# Mutating an antibody Fv against an immunity repressor

The target is an immunity repressor: MDDYGKRFGDAVAAELRAQRARKRITFDALAAQTGLAKTTVLNYLNGHRDIPMPAFFDLCRALDVSPRAIFLAAQDAIEDQ

The starting binder, with heavy chain (HC) and light chain (LC) each numbered sequentially, is: VH: EVQLQQSGPELVKPGASVKMSCKASGYSITQRRLHWVKQKPGQGLEWIGYIKSDKGEIKYNEKFKGKATLTSDKSSSTAYMELSSLTSEDSAVYYCARNASPSYWGQGTLVTVSA VL: DIVMTQSPATLSVTPGDRVSLSCRASQSANQRLHWYRQKSHESPRLLIKYVALLNSGIPSRFSGSGSGSDFTLSINSVEPEDVGVYYCQNRENNLRTFGSGTKLEIK

Predicted complex (target, then binder):
């Protein structure tokens, strides 16, 4: 019950991670484009650290993906569980 | 590797019933919704419904209520669809499929209803 | 409830062409719009999810766009392997509605 937000955040991270791989954007490039440290990007995308909303939108812009599409995909993934 | 293996083709008479299977490997059918889709020869795709086997959640397209019955066997990780009161309109390939990402589809089961 | 209309019904192209396939929903599809390709004698394969997100293993020559009730699948340089029937799908309100399909063929 109180883990819904954690499950949703993990699904968001998983989808961002998948889209990075599909678009063949390196972690170094993603860090440079967002202004985040590479270790911070890795921790966000691997689910080791929750993604703050500003970082989420910056990551989506750097990956050229719709934030709304990422949220819908994450929501459907956890609801299918 | 996730795979969905469907049962072989069926030649059946009008008015009969047919039951086909979809065996999941690489995961358990209790973990995700499994969908069924109809495709008549040379035509498009029609969604029939889904089953989520962990709690027996089933949803049907209203068009297929009374025609299709979805069941499963958790221990064999196998889903089943039974079609009743067969007519020529039921002649089609029937697919089982798991969710949108990544998309896993069975190879299809051809049902031919012939007098 | 929602009717998904695809156009054109058939599209004949030359390899290397840029093509666009249209999908129109009778009501807003609320960004739950997906695209599949079905090659002859094969199961459908998911290409694009949620309007524009590439599915696993799909080449970047495929892209999706649109909003509301009007959606487009684009192939920026058609290859011979792209022959098949393309279906859009809406997943709104726990229903799965497929479009009528667009057959893509090589001249």
């Amino acid at each position: 019950m109180d883990d819904y937000g954690k499950r949703f955040g993990d699904a968001v991270a998983a989808e961002l991670r998948a889209q990075r791989a599909r678009k063949r954007i390196t972690f170094d490039a993603l860090a440079a484009q967002t202004g985040l440290a590479k270790t911070t990007v890795l921790n966000y995308l691997n689910g080791h650290r929750d993604i703050p909303m500003p970082a989420f939108f910056d990551l989506c812009r750097a990956l050229d993906v719709s934030p709304r599409a990422i949220f819908l995909a994450a929501q459907d993934a956890i609801e299918d569980q | 590797e996730v795979q969905l293996q469907q049962s072989g083709p069926e030649l059946v008479k009008p008015g009969a019933s047919v039951k086909m299977s979809c065996k999941a490997s690489g995961y358990s059918i209790t973990q995700r919704r499994l969908h069924w889709v109809k495709q008549k020869p040379g035509q498009g795709l029609e969604w029939i419904g889904y089953i989520k086997s962990d709690k027996g959640e089933i949803k049907y397209n209203e068009k297929f209520k009374g025609k299709a019955t979805l069941t499963s066997d958790k221990s064999s990780s196998t889903a089943y669809m039974e079609l009743s009161s067969l007519t020529s309109e039921d002649s089609a390939v029937y697919y089982c499929a798991r969710n949108a990402s990544p998309s896993y589809w069975g190879q299809g089961t051809l049902v031919t209803v012939s007098a | 409830d929602i009717v998904m209309t695809q156009s054109p019904a058939t599209l004949s192209v030359t390899p290397g062409d840029r093509v666009s396939l249209s999908c129109r929903a009778s009501q807003s599809a609320n960004q739950r719009l997906h695209w599949y390709r079905q090659k002859s004698h094969e199961s459908p394969r998911l290409l694009i999810k949620y309007v524009a997100l590439l599915n696993s293993g799909i080449p970047s020559r495929f892209s999706g766009s649109g909003s509301g009730s009007d959606f487009t699948l684009s192939i920026n340089s058609v290859e011979p392997e792209d022959v098949g029937v393309y279906y859009c799908q809406n997943r709104e309100n726990n229903l799965r509605t497929f479009g009528s399909g667009t057959k893509l063929e090589i001249k």

All structures and outcomes here are computed predictions, untested by experiment.

## Trial 1: HC Q31N + HC D54R + LC N30D + LC A52D

HC Gln31 grazes target Asp80 and Gln81, and LC Asn30 hydrogen-bonds to target Arg68. HC Asp54 and LC Ala52 make no lasting contact.

The variant is predicted to far outperform the starting design and becomes the reference, the design on which further mutations are made. LC Asp30 lets go of target Arg68, LC Asp52 forms a salt bridge with it, and HC Arg54 hydrogen-bonds to the backbone of target Gln81. Better charge matching may help, but no single mutation can be credited.

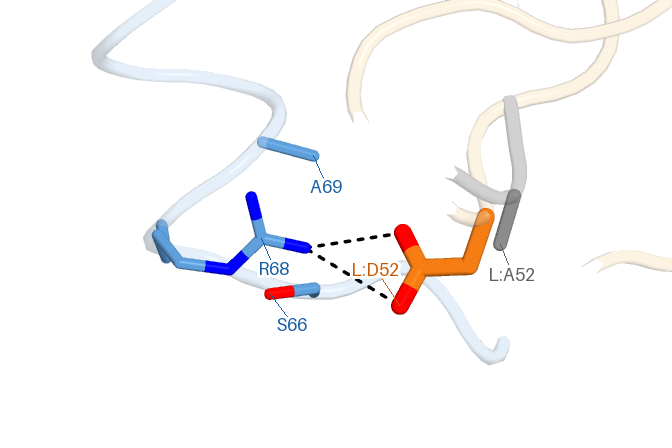
LC A52D near target Ser66, Arg68 and Ala69, with the old side chain gray, the new one orange and target residues blue. The close-ups each come from a single predicted structure, whose polar contacts are dashed; the text goes by what most predictions agree on, which may be fewer bonds.

## Trial 2: LC R32Y

LC Arg32 hydrogen-bonds to target Gln75 and lies against Asp76 in a salt bridge.

Benchmarked against the reference, this variant ranks far lower for predicted binding and is dropped. Tyrosine only brushes target Leu72, Gln75 and Asp76, apparently giving up polar bonds without useful packing in return.

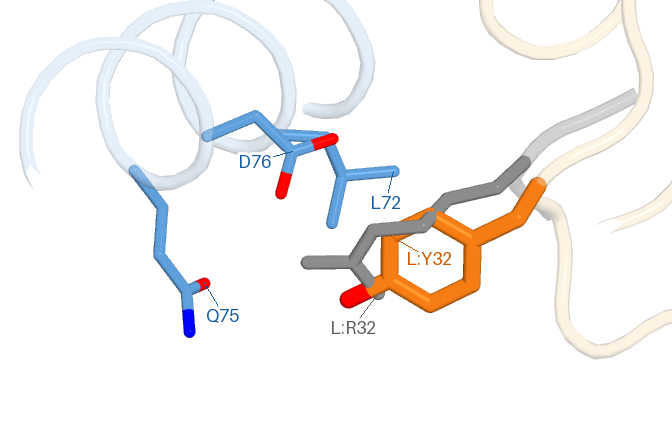
LC R32Y near target Leu72, Gln75 and Asp76.

## Trial 3: HC S101T

Ser101, in CDR-H3, has no persistent target contact.

Modelled binding strength seems higher than for the reference, and the mutation is kept. Threonine has no persistent contact either, so the contacts do not explain the gain.

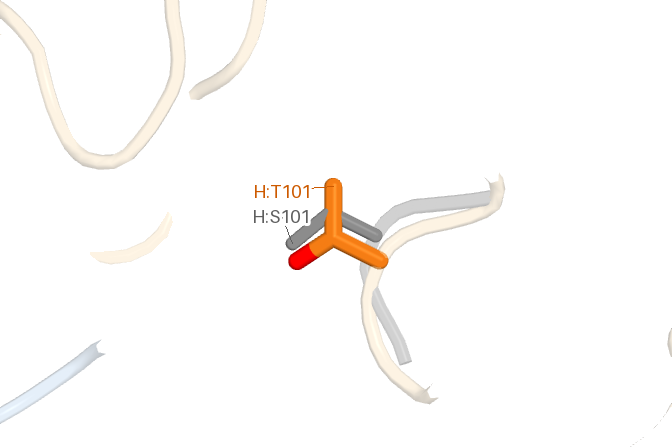
HC S101T, with no target residue close enough to draw.

## Trial 4: HC N31R + LC Y50V + LC L53I + LC L54I

HC Asn31 grazes the target's tail. In CDR-L2, Tyr50 covers target Ala69, Leu72, Ala73 and Asp76, hydrogen-bonding to Asp76 and, through its backbone, Arg68. LC Leu53 nestles among target Glu15, Gln19, Val65, Ala69 and Ile70, while LC Leu54 meets Gln19 and Arg22.

With these mutations, predicted binding gets much worse, and the reference stands. LC Val50 loses target Asp76 and Arg68, LC Ile53 keeps only Gln19 and Ala69, and LC Ile54 lacks the backbone bond to Gln19. These β-branched residues may fit the helical surface poorly.

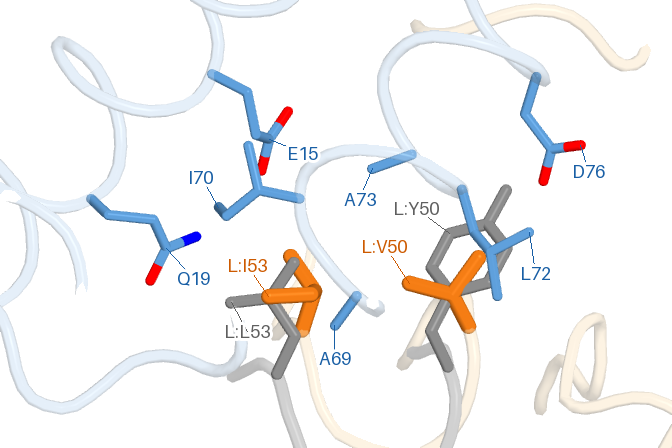
LC Y50V + LC L53I near target Gln19, Ala69, Leu72 and Asp76.

## Trial 5: HC K52R

Lys52, in CDR-H2, hydrogen-bonds to the backbone of target Glu79.

The computed verdict is roughly neutral for binding, and lysine stays. Arginine makes the same bond with the same charge, which probably explains the tie.

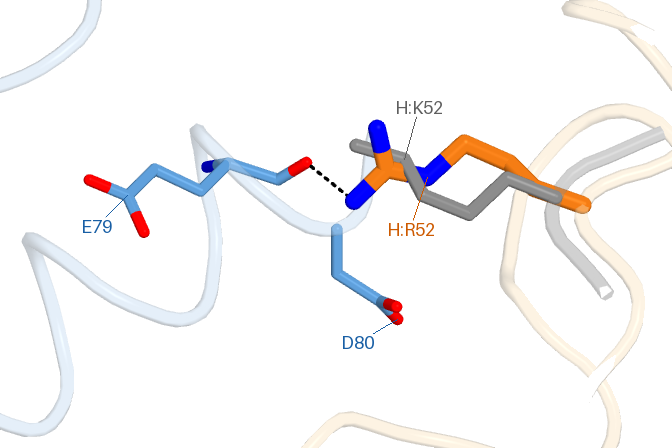
HC K52R near target Glu79 and Asp80.

## Trial 6: HC A100S + LC Y50V + LC D52P

HC Ala100 touches target Asp76 and bonds through its backbone to Asp80. LC Tyr50 covers the helix around target Leu72, and LC Asp52 bonds to target Ser66 and Arg68.

Checked in silico, this looks like a large downgrade and is discarded. HC Ser100 rests on target Asp80, LC Val50 keeps only Leu72 and Ala73, and LC Pro52 merely skims Ala69. The polar bonds lost at all three positions may contribute.

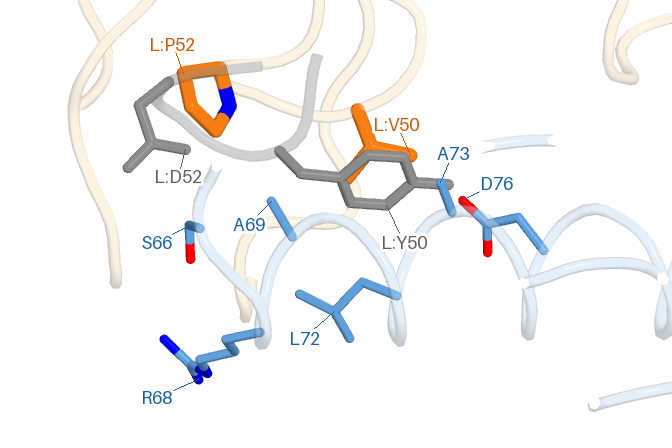
LC Y50V + LC D52P near target Ser66, Arg68, Leu72 and Asp76.

## Trial 7: HC R32G + HC N99G + HC A100T + LC N55D

HC Arg32 leans on target Asp80, and HC Ala100 meets Asp76 and Asp80. HC Asn99 and LC Asn55 graze target Asp80 and Arg22, respectively.

The variant is predicted to perform much like the reference and is not adopted. HC Gly32 scarcely reaches target Asp80, while HC Thr100 packs against both aspartates without the backbone bond. The replaced side chains seem dispensable, although opposing effects could cancel.

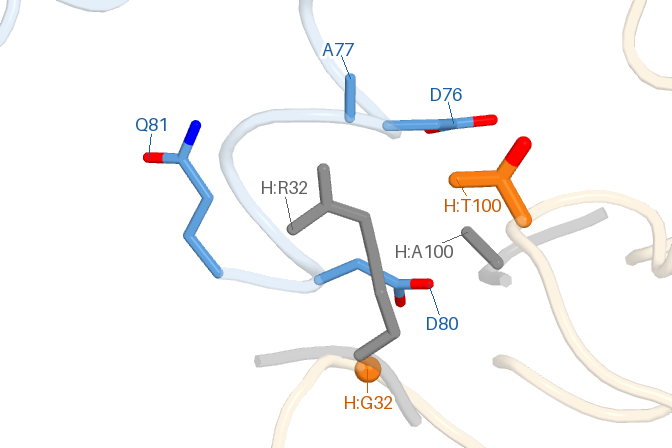
HC A100T + HC R32G near target Asp76, Asp80 and Gln81.

## Trial 8: HC A100T + LC D52T + LC N55D

Two mutations from trial 7 return alongside a change at LC Asp52, the partner of target Ser66 and Arg68.

Against the reference, the variant ranks far lower for computed binding and is dropped. LC Thr52 bonds to the backbone of target Ser66 but cannot form the Arg68 salt bridge, and several other contacts shift. Since the other mutations were tolerated earlier, losing the aspartate is the likeliest cause, though it is not isolated.

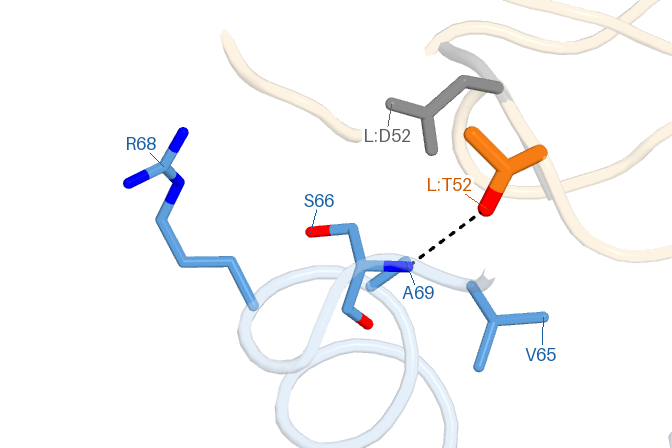
LC D52T near target Val65, Ser66, Arg68 and Ala69.

## Trial 9: LC Y50L

LC Tyr50 spans the target helix from Arg68 to Asp76.

Predicted binding strength seems far lower than for the reference, so tyrosine stays. Leucine still touches target Ala69, Leu72 and Ala73 but loses Asp76 and Arg68, and the LC Asp52 salt bridge also disappears. Hydrophobicity alone appears insufficient here.

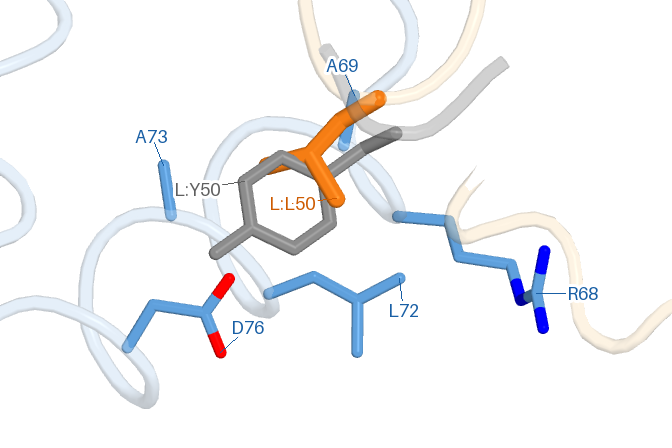
LC Y50L near target Arg68, Ala69, Leu72, Ala73 and Asp76.

## Trial 10: LC K49R

LC Lys49, a framework residue, forms a salt bridge with target Glu15.

With this mutation, modelled binding stays about where it was, and the reference is unchanged. Arginine preserves the bridge, suggesting that either positive side chain serves.

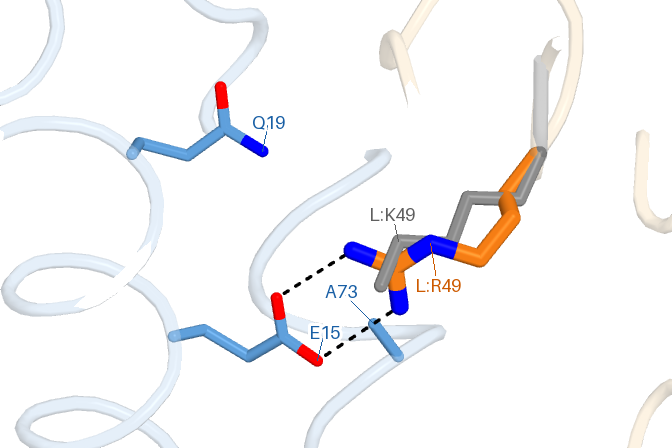
LC K49R near target Glu15, Gln19 and Ala73.

## Trial 11: HC R33S + LC K49H + LC R91M

All three residues form salt bridges to the target: HC Arg33 with Asp80, LC Lys49 with Glu15, and LC Arg91 with Asp76 and Glu79.

The predicted verdict is strongly destabilizing for binding, and the set is rejected. HC Ser33 hydrogen-bonds to target Asp80, while LC His49 and LC Met91 make only glancing contact. Removing so much positive charge opposite acidic residues probably accounts for the loss.

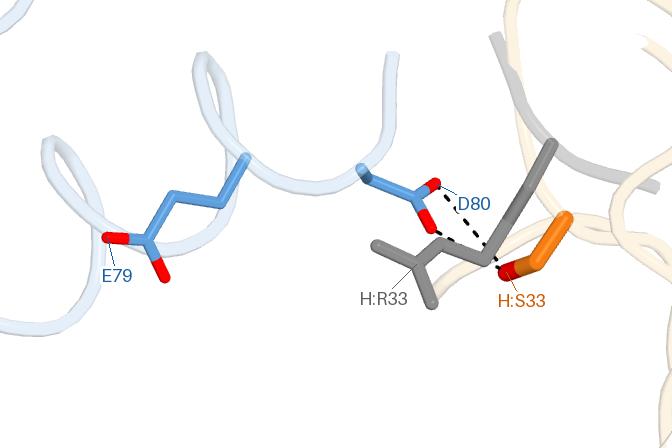
HC R33S near target Glu79 and Asp80.

## Trial 12: HC N31K + HC R32Y + LC R32L + LC Y50F

HC Asn31 and HC Arg32 lie by target Asp80. LC Arg32 and LC Tyr50 both make polar bonds to target Asp76.

In silico, this looks like a wash and is not carried forward. The bonds to Asp76 vanish, but LC Leu32 packs against target Leu72, and LC Phe50 covers Ala69, Leu72 and Ala73. LC Asp30 takes over the Arg68 salt bridge from LC Asp52, and LC Gln31 gains packing. The retained ring and new contacts may offset the polar losses.

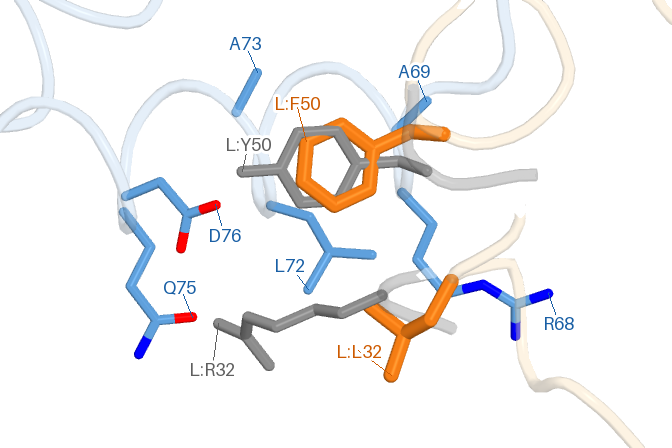
LC Y50F + LC R32L near target Ala69, Leu72, Gln75 and Asp76.

## Trial 13: HC N31Y + LC Q31M + LC K49R + LC Y50N

HC Asn31 skims the target's tail, LC Gln31 hydrogen-bonds to target Arg68, LC Lys49 pairs with Glu15, and LC Tyr50 covers the helix.

The variant is predicted to underperform the reference by a wide margin and is discarded. LC Met31 touches target Arg68 without the hydrogen bond, LC Arg49 keeps its bridge but approaches the like-charged Arg22, and LC Asn50 loses Ala73 and Asp76. Given trial 9, the missing ring is a plausible contributor.

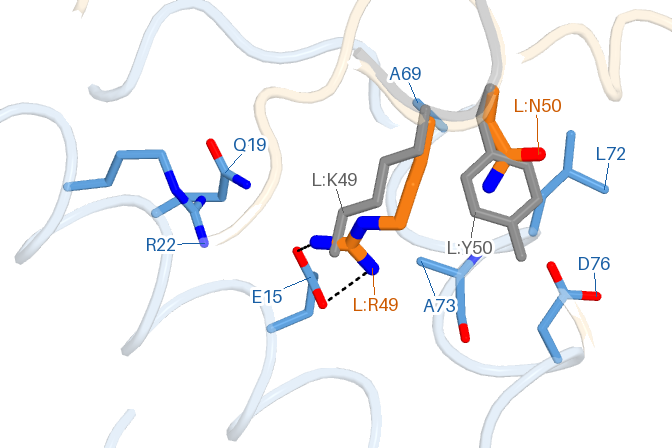
LC Y50N + LC K49R near target Glu15, Arg22, Leu72 and Asp76.

## Trial 14: HC K52F + HC A100T + LC Q31Y

HC Lys52 bonds to the backbone of target Glu79, HC Ala100 meets Asp76 and Asp80, and LC Gln31 engages Arg68.

Benchmarked against the reference, the variant ranks higher for predicted binding and replaces it. LC Tyr31 spreads over target Ser66, Arg68, Ala69 and Leu72, while both new HC residues hardly touch the target. LC Asp52 loses its salt bridge but adds a bond to the Ser66 backbone. Broader aromatic packing may explain the gain, though LC Q31Y is not tested alone.

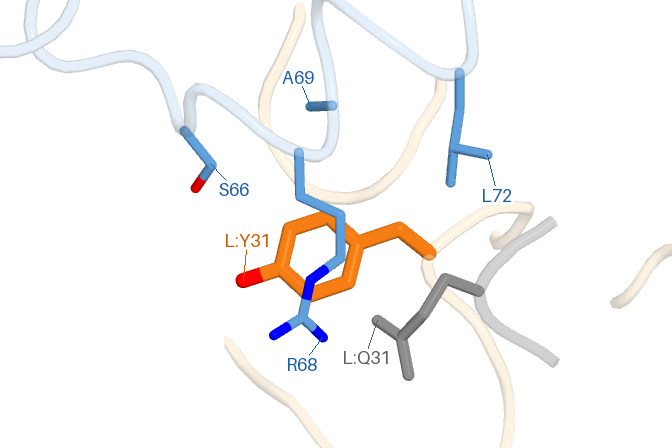
LC Q31Y near target Ser66, Arg68, Ala69 and Leu72.

## Trial 15: HC N31V

In the new reference, Asn31 of CDR-H1 has no stable target contact.

Computed binding strength seems about level with the reference, and asparagine stays. Valine also makes no stable contact, probably explaining the lack of effect.

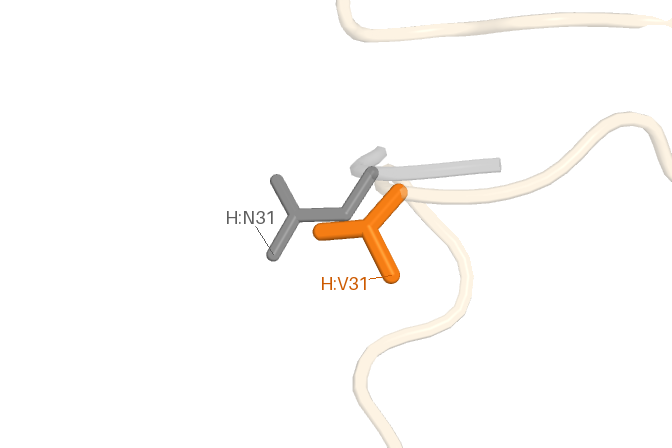
HC N31V, with no target residue close enough to draw.

## The final design

The best design comes from trial 14 and carries HC Q31N + K52F + D54R + A100T + S101T and LC N30D + Q31Y + A52D. It is predicted to bind far better than the starting design, with a confidently modelled interface.

Its sequence is: VH: EVQLQQSGPELVKPGASVKMSCKASGYSITNRRLHWVKQKPGQGLEWIGYIFSRKGEIKYNEKFKGKATLTSDKSSSTAYMELSSLTSEDSAVYYCARNTTPSYWGQGTLVTVSA VL: DIVMTQSPATLSVTPGDRVSLSCRASQSADYRLHWYRQKSHESPRLLIKYVDLLNSGIPSRFSGSGSGSDFTLSINSVEPEDVGVYYCQNRENNLRTFGSGTKLEIK

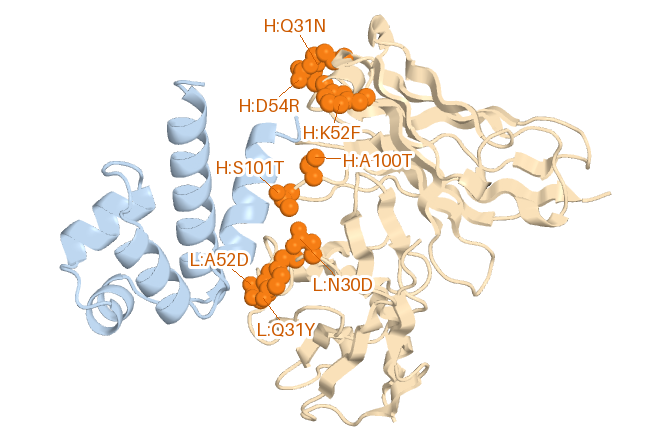
The final complex, with the target pale blue, the binder pale orange and side chains that differ from the start as orange spheres.

## What this target wants from a binder

The predictions favor broad light-chain packing around target Ala69, Leu72 and Ala73: an aromatic ring at LC position 50 and, on evidence from combined mutations, tyrosine at LC 31 and leucine at LC 53. Aspartate is preferred at LC 52, beside target Ser66, even without its salt bridge to Arg68.

Around this patch, they favor positive side chains facing the target's acids: LC Arg32 and LC Arg91 at Asp76, lysine or arginine at LC 49 for Glu15, and HC Arg33 at Asp80. HC Thr101 helps for reasons the contacts do not reveal, while HC positions 31, 32 and 52 appear tolerant.

The predictions argue against a nonaromatic residue at LC 50, proline or threonine at LC 52, and giving up salt bridges without gaining packing in return.